The target was a Fur family transcriptional regulator from Micrococcales: MPTQDAAAAPTGEGEAEWENAVHEAGLRMTEPRRRVLQALEQLGHATPEVLVAHLSAQGSPLPASTVYRNLESLARAGLVRHSHMHEGVAAYHLPTHGQHLHLVCRECGRVIEAAPDLARDLARNLHRAHGFDADVTHMAIDGRCSACREERIS

The starting design was an 89-residue minibinder: GEPFFEFLKKKKFKNDEEMIEFLREYFEKLKKKYEKVKSRREKWKVLEKMAQLIMVIEESAKGEPSEELRKELEKAAKELVKLYKEVNR

Structure prediction before any mutation:
Amino acid sequence: MPTQDAAAAPTGEGEAEWENAVHEAGLRMTEPRRRVLQALEQLGHATPEVLVAHLSAQGSPLPASTVYRNLESLARAGLVRHSHMHEGVAAYHLPTHGQHLHLVCRECGRVIEAAPDLARDLARNLHRAHGFDADVTHMAIDGRCSACREERIS
Amino acid sequence: GEPFFEFLKKKKFKNDEEMIEFLREYFEKLKKKYEKVKSRREKWKVLEKMAQLIMVIEESAKGEPSEELRKELEKAAKELVKLYKEVNR
């Protein structure tokens, strides 16, 4: 059996997972619900307003109230989560999307989403040394991005 | 609340032509703001305002926009999503 490398997630596999999760939560998979979940998968993080705009860009808008109701229902069932994108603004995402490290450039504000595996040794060391179970899927690491580090303008 | 969103919620439109004019004017202002701000954080704020503008216009049209308004909304929404993906990655 081939190993499951940390390669980019294949197209369509996320859809099968959240479709199964919806059914396991006892919810019906309605078309509006499917479209909201698809939009979240495509966008990663989105506020309700951005979701409404995304659906409009596809030529088949949903009423804002429909988007809000589906997000609320999905969140109550644990099928979507809130995330912090900037300055306390809450956006929604699929649970699997919230499994990233965030590398934040303190100089330009760039946020890089990095694989949690990059922090695996750190988490292991913290557990070994202090008995601390780090939540690497909610870590933000401040630093300096490559563009700012190169000091192209001083 | 955010002052821009509160302003949008108070706005009343008499017809689709007024919505189109408002959408064109404010989306262009926001697009220019997006080009001016440098930080990713500030770009996110502008994108959120673009989304709020589109949403309020769509709500004002009550699901019955004229063909011209619908095309303008789609055009604005496509531009927003393009910029959103640029900032997100």
């Amino acid at each position: 059996m081939p190993t499951q490398d940390a390669a980019a997630a294949p197209t369509g596999e996320g859809e099968a997972e959240w479709e199964n999760a919806v059914h396991e939560a006892g919810l019906r998979m309605t078309e509006p619900r499917r479209r909201v979940l698809q939009a979240l998968e495509q966008l990663g993080h989105a506020t309700p307003e951005v979701l409404v705009a995304h659906l409009s860009a596809q030529g088949s808008p949903l009423p804002a109230s429909t988007v809000y109701r589906n997000l609320e229902s999905l969140a109550r069932a644990g099928l979507v989560r809130h995330s912090h994108m900037h300055e306390g603004v809450a956006a929604y995402h699929l649970p699997t999307h919230g499994q990233h490290l965030h590398l934040v450039c303190r100089e330009c504000g760039r946020v890089i989403e990095a694989a949690p595996d990059l922090a695996r040794d750190l988490a292991r060391n913290l557990h070994r040394a202090h008995g601390f179970d780090a939540d690497v899927t909610h870590m933000a690491i401040d630093g300096r991005c490559s563009a700012c580090r190169e000091e192209r303008i001083s | 609340g955010e002052p821009f969103f509160e302003f949008l919620k108070k706005k009343k439109f008499k017809n689709d032509e007024e919505m189109i004019e408002f959408l064109r004017e404010y989306f262009e202002k926001l697009k220019k703001k997006y080009e001016k701000v440098k930080s990713r954080r500030e770009k996110w704020k502008v994108l959120e305002k673009m989304a709020q503008l589109i949403m309020v216009i769509e709500e004002s049209a009550k699901g019955e926009p004229s063909e011209e308004l619908r095309k303008e909304l789609e055009k604005a929404a496509k531009e927003l999503v393009k910029l959103y993906k640029e900032v997100n990655r």

The site centred on a target helix carrying Glu49, Val50, Ala53, Ser56 and Ala57, with a further patch around His86 and Glu87. The binder faced it with its third and fourth helices. Every structure and binding outcome described here came from computation, not experiment. Each mutant was made from, and compared with, the best design up to that point, called the reference.

## Mutant 1: E58Q

Binder Glu58, in helix 3, formed a hydrogen bond with target Ser56. As a result of E58Q, predicted affinity increased greatly, and this mutant became the reference.

Gln58 hydrogen-bonded to the backbone of target Leu62 instead, and binder Ile54 gained contact with target Ala53. Unlike a carboxylate, an amide can donate a hydrogen bond, which probably suited the exposed backbone of this target loop.

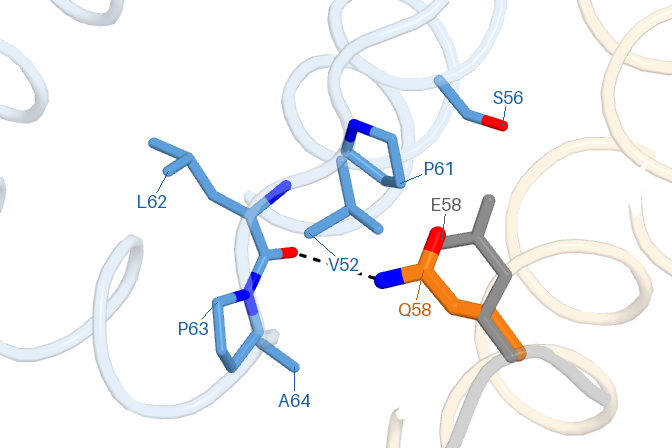
E58Q near target Ser56 and Leu62, with the old side chain in gray, the new one in orange and target residues in blue. Only one of the repeated predictions is pictured each time, with dashes for its possible hydrogen bonds; the text follows the consensus of the predictions, so the two can differ.

## Mutant 2: E59W

Binder Glu59, in helix 3, lay against target Ala64 and hydrogen-bonded to its backbone. The E59W change hurt predicted binding badly and was dropped.

The complex could not be modelled reliably, leaving no new contacts to inspect. Losing the hydrogen bond or having to accommodate a bulky ring could each have been responsible.

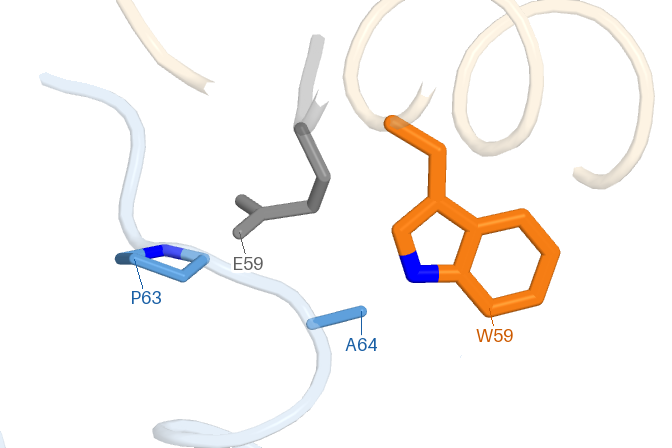
E59W beside target Pro63 and Ala64.

## Mutant 3: E74Q+L80M

In binder helix 4, Glu74 only grazed target Ser56, Ala57 and Gly59, while Leu80 just reached target Ala53. Introduced into this binder, E74Q+L80M was an improvement for predicted binding, and both changes entered the reference.

Gln74 rested on target Ala57 and hydrogen-bonded to its backbone, and Met80 settled against target Ala53. Binder Glu48 also gained a hydrogen bond to target Thr47. A new amide donor and a longer, more flexible nonpolar side chain may both have helped, but neither was tested alone.

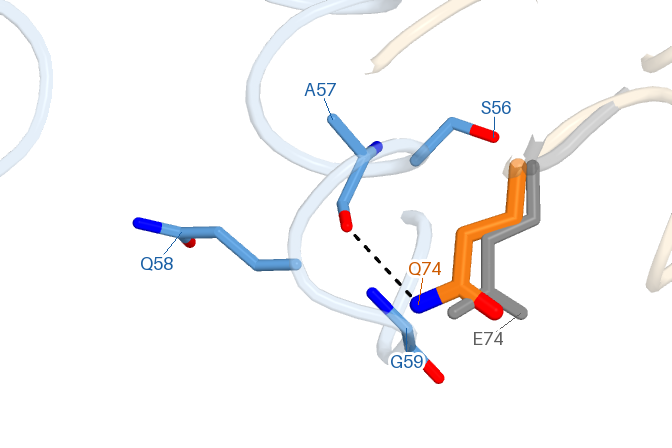
E74Q with target Ser56, Ala57, Gln58 and Gly59.

## Mutant 4: E48Q

Binder Glu48, in helix 3, touched and hydrogen-bonded to target Thr47, but sat near the negative charge of target Glu49. With E48Q, computed affinity increased, and the change was carried forward.

Gln48 kept its interactions with target Thr47 and added a hydrogen bond to target Glu49. The likely explanation is that a neutral side chain of nearly the same shape turned a repulsive neighbour into a partner.

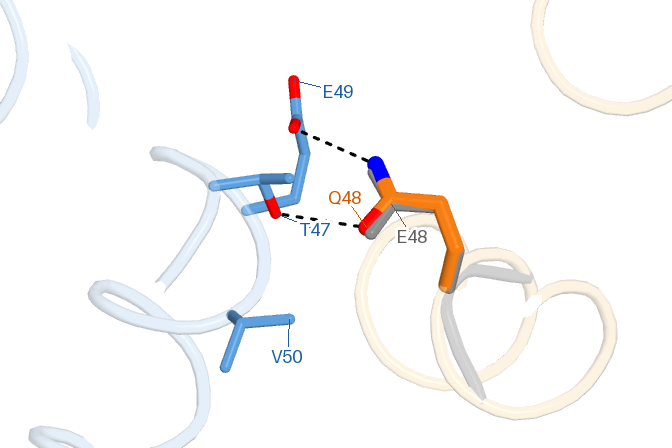
E48Q near target Thr47, Glu49 and Val50, with the old binder superimposed on the new pose.

## Mutant 5: E6K

Binder Glu6, in helix 1, had no consistent contact with the target. The E6K change was neutral for predicted binding and was not kept.

Lys6 found no target partner either, which probably explains why reversing the charge mattered so little. Elsewhere, binder Arg40 picked up a contact with target Gly109, without evident benefit.

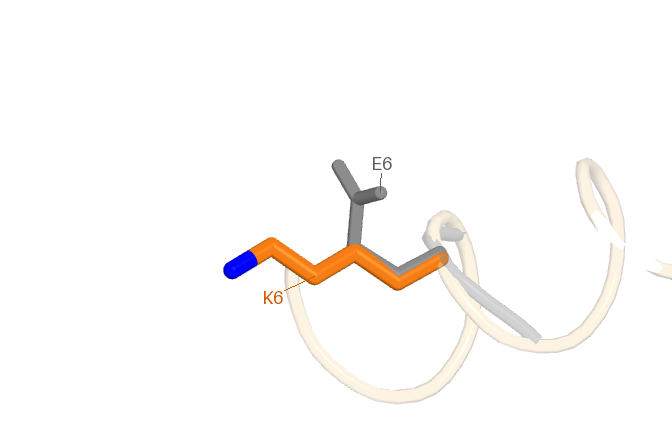
E6K, with the old binder superimposed on the new pose and no target residue near enough to draw.

## Mutant 6: K62G

Binder Lys62 sat in a loop and made no lasting contact with the target. In this binder, K62G was a neutral change for modelled binding, so the reference stood.

Gly62 did not engage the target either. Loops often accommodate the flexibility of glycine, and there was apparently no interaction here to lose.

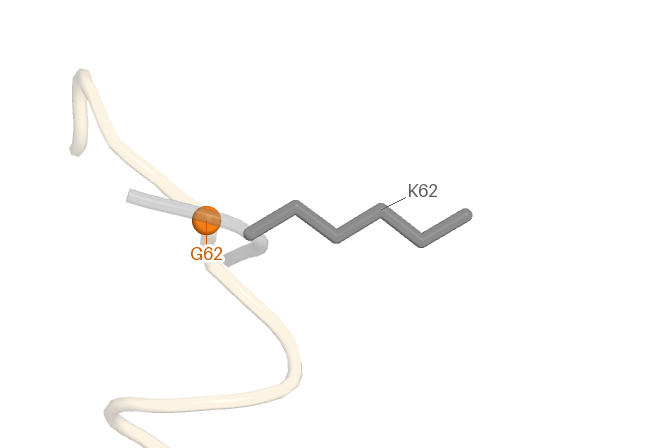
K62G, with no target residue within drawing range.

## Mutant 7: Q48Y+A51L

In binder helix 3, Gln48 hydrogen-bonded to target Thr47 and Glu49, and Ala51 nestled against target Glu49 and Val50. As a result of Q48Y+A51L, predicted affinity decreased sharply, and the pair was discarded.

No dependable binding geometry emerged. Tyrosine may have disrupted the amide's hydrogen bonds, and leucine may have crowded the target helix, but the loss could not be assigned to either alone.

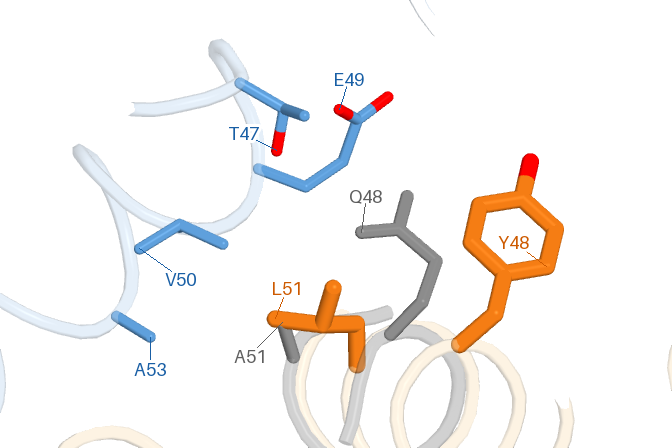
Q48Y+A51L beside target Thr47, Glu49, Val50 and Ala53.

## Mutant 8: F5L

Binder Phe5, in helix 1, made only glancing contact with target Glu49. The F5L change left expected binding about the same and was not adopted.

Leu5 brushed the same target residue, suggesting that the aromatic ring had contributed little to the interface.

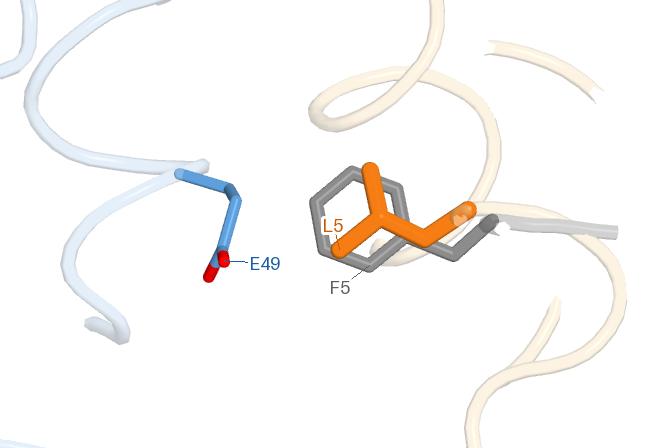
F5L near target Glu49.

## Mutant 9: W44T

Binder Trp44, in helix 3, lay across target Thr47, His86 and Val89. Introduced here, W44T was a neutral change for predicted binding, and the reference kept its tryptophan.

Thr44 contacted target Cys108. Binder Ser39 also met target Glu151, and binder Asn88 hydrogen-bonded to target His45, while binder Arg41 lost its salt bridge to target Glu87. Gains may have offset losses. A large side chain in the interface is therefore not necessarily an essential one.

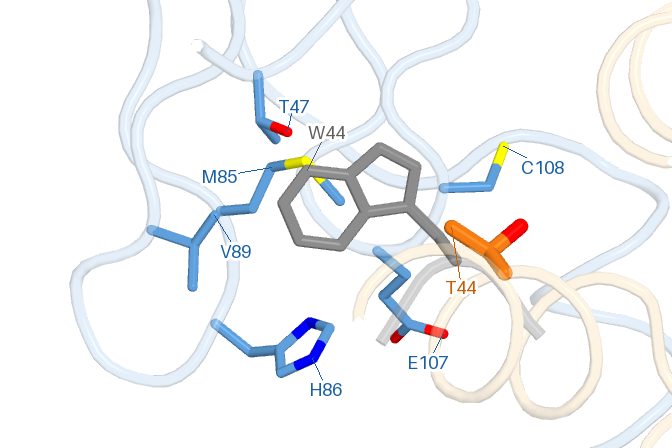
W44T among target Thr47, His86, Val89 and Cys108.

## Mutant 10: A77L

Binder Ala77, in helix 4, sat against target Ser56 and Ala57. With A77L, modelled affinity fell steeply, and the change was rejected.

The binder could no longer be placed on the target with confidence. Alanine lets helices approach closely, and leucine probably needed more room than this junction offered.

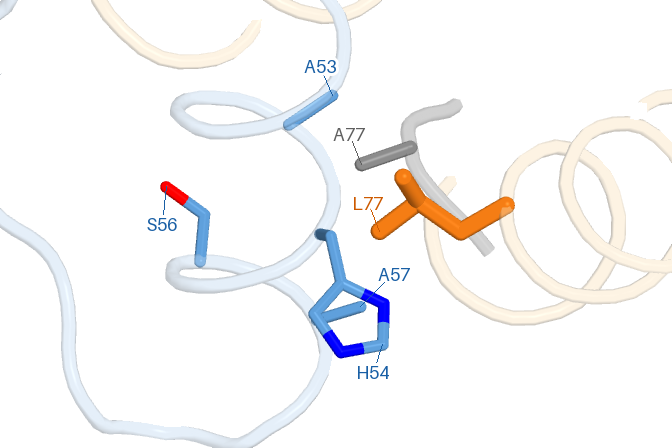
A77L facing target Ala53, His54, Ser56 and Ala57.

## Mutant 11: F5H

Binder Phe5, at the fringe of the interface by target Glu49, was this time replaced with a polar ring. The F5H change was neutral for computed binding and was set aside.

His5 made no persistent target contact. Together with F5L, this suggested that the light touch on target Glu49 was dispensable.

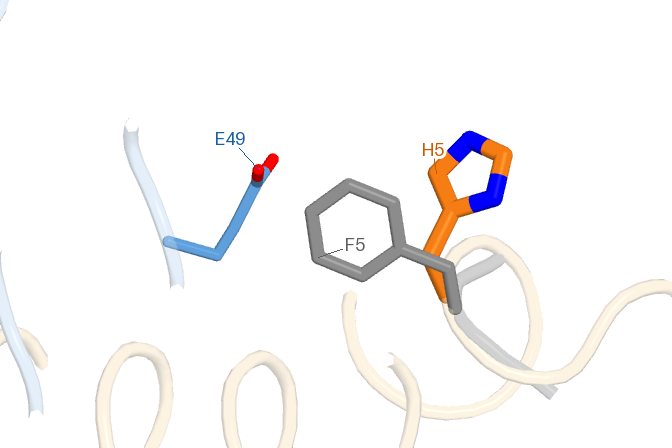
F5H with target Glu49.

## Mutant 12: I54V

Binder Ile54, in helix 3, leaned on target Ala53. In this binder, I54V made no real difference to predicted binding, and isoleucine stayed.

Val54 still reached target Ala53, although binder Trp44 lost contact with target Val89. The shorter branched side chain apparently did much the same job.

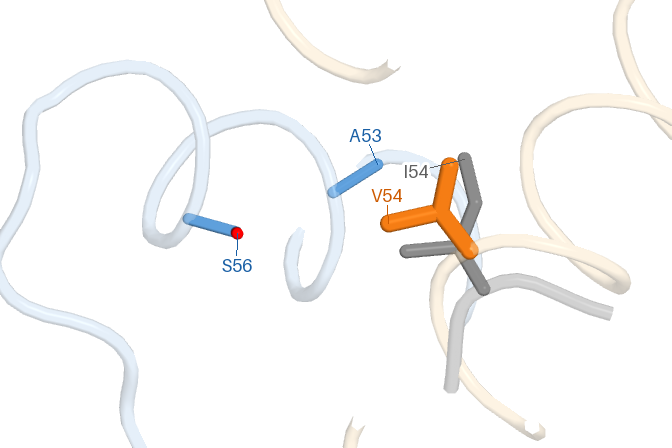
I54V beside target Ala53 and Ser56.

## Mutant 13: A51S+A77R

Binder Ala51 contacted target Glu49 and Val50, and binder Ala77 contacted target Ser56 and Ala57. As a result of A51S+A77R, expected affinity decreased greatly, and neither change was kept.

The modelled complex was too uncertain to interpret. Crowding by arginine would fit the A77L result, but the hydroxyl of serine may also have been unwelcome beside target Val50. The pairing left their contributions unresolved.

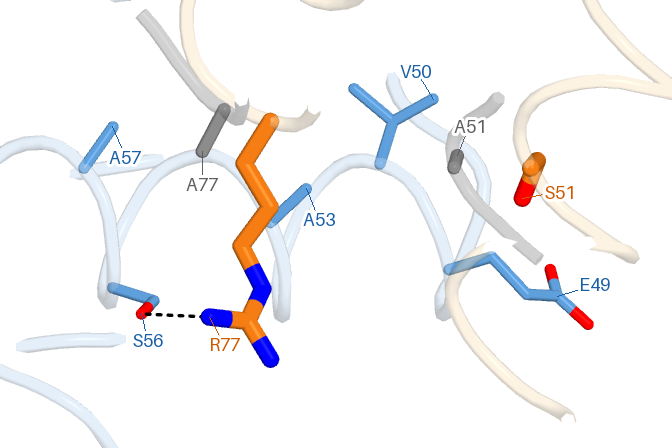
A51S+A77R along target Glu49, Val50, Ala53, Ser56 and Ala57.

## Mutant 14: A77M

Binder Ala77, next to target Ser56 and Ala57, was exchanged for a long, unbranched residue. The A77M change severely hurt predicted binding and was dropped.

Again there was no trustworthy bound arrangement. Even flexible methionine was not accommodated, so size, the feature it shared with leucine and arginine, was the likeliest problem.

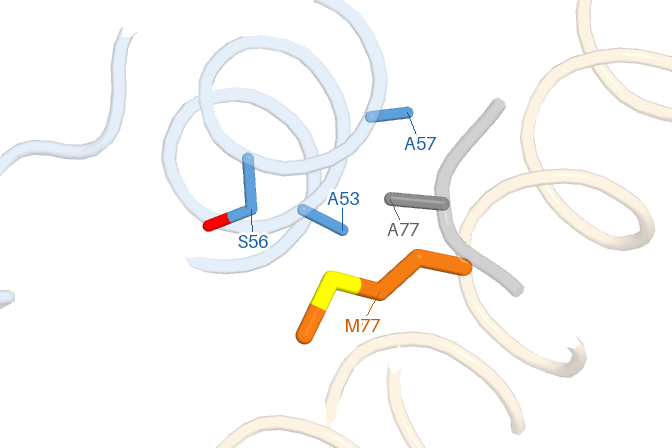
A77M facing target Ala53, Ser56 and Ala57.

## Mutant 15: K45Y

Binder Lys45, in helix 3, formed a salt bridge with target Glu87. Introduced into this binder, K45Y was a neutral change for predicted binding and was not retained.

Tyr45 only skimmed target Glu87. The bridge may have been worth little, as is common for charge pairs exposed to water, and binder Arg41 offered the same glutamate another partner.

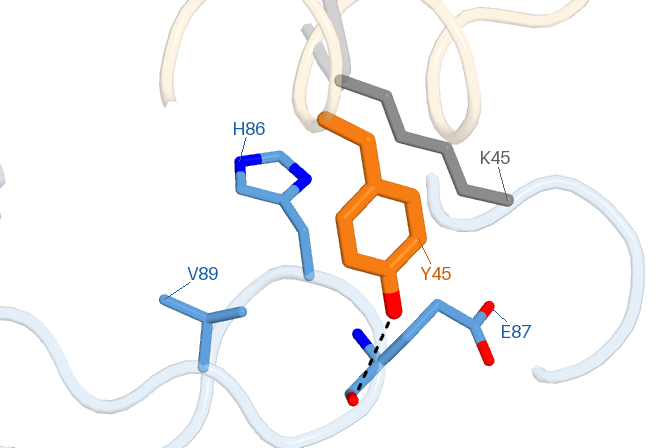
K45Y near target His86, Glu87 and Val89.

## The final design

The best design overall was mutant 4, carrying E48Q+E58Q+E74Q+L80M. It was predicted to bind far better than the starting design, with a confidently modelled interface.

Its sequence was: GEPFFEFLKKKKFKNDEEMIEFLREYFEKLKKKYEKVKSRREKWKVLQKMAQLIMVIQESAKGEPSEELRKELQKAAKEMVKLYKEVNR

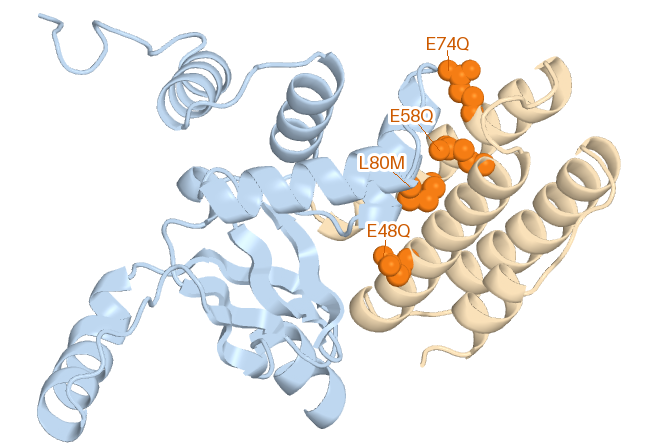
The whole final complex, with the target in pale blue, the binder in pale orange and side chains that differ from the start as orange spheres.

## What this target wants from a binder

The predictions favored neutral amides over acids at binder position 48, facing target Thr47 and Glu49, and position 58, facing the backbone of target Leu62. Binder Gln74 and Met80, against target Ala57 and Ala53, were favored as a pair. At binder position 54, either isoleucine or valine served. Binder Met55, Val81 and Tyr84 also lined the interface but were never varied.

The predictions strongly disfavored larger side chains in place of binder Ala77, and tryptophan in place of Glu59. Keeping binder Ala51 small also looked prudent, although it was only changed in pairs. The substitutions tried at binder positions 5, 6, 44, 45 and 62 mattered little. Overall, the models favored a close, uncrowded fit along the target helix, bordered by glutamines that hydrogen-bond to the target's backbone and polar side chains.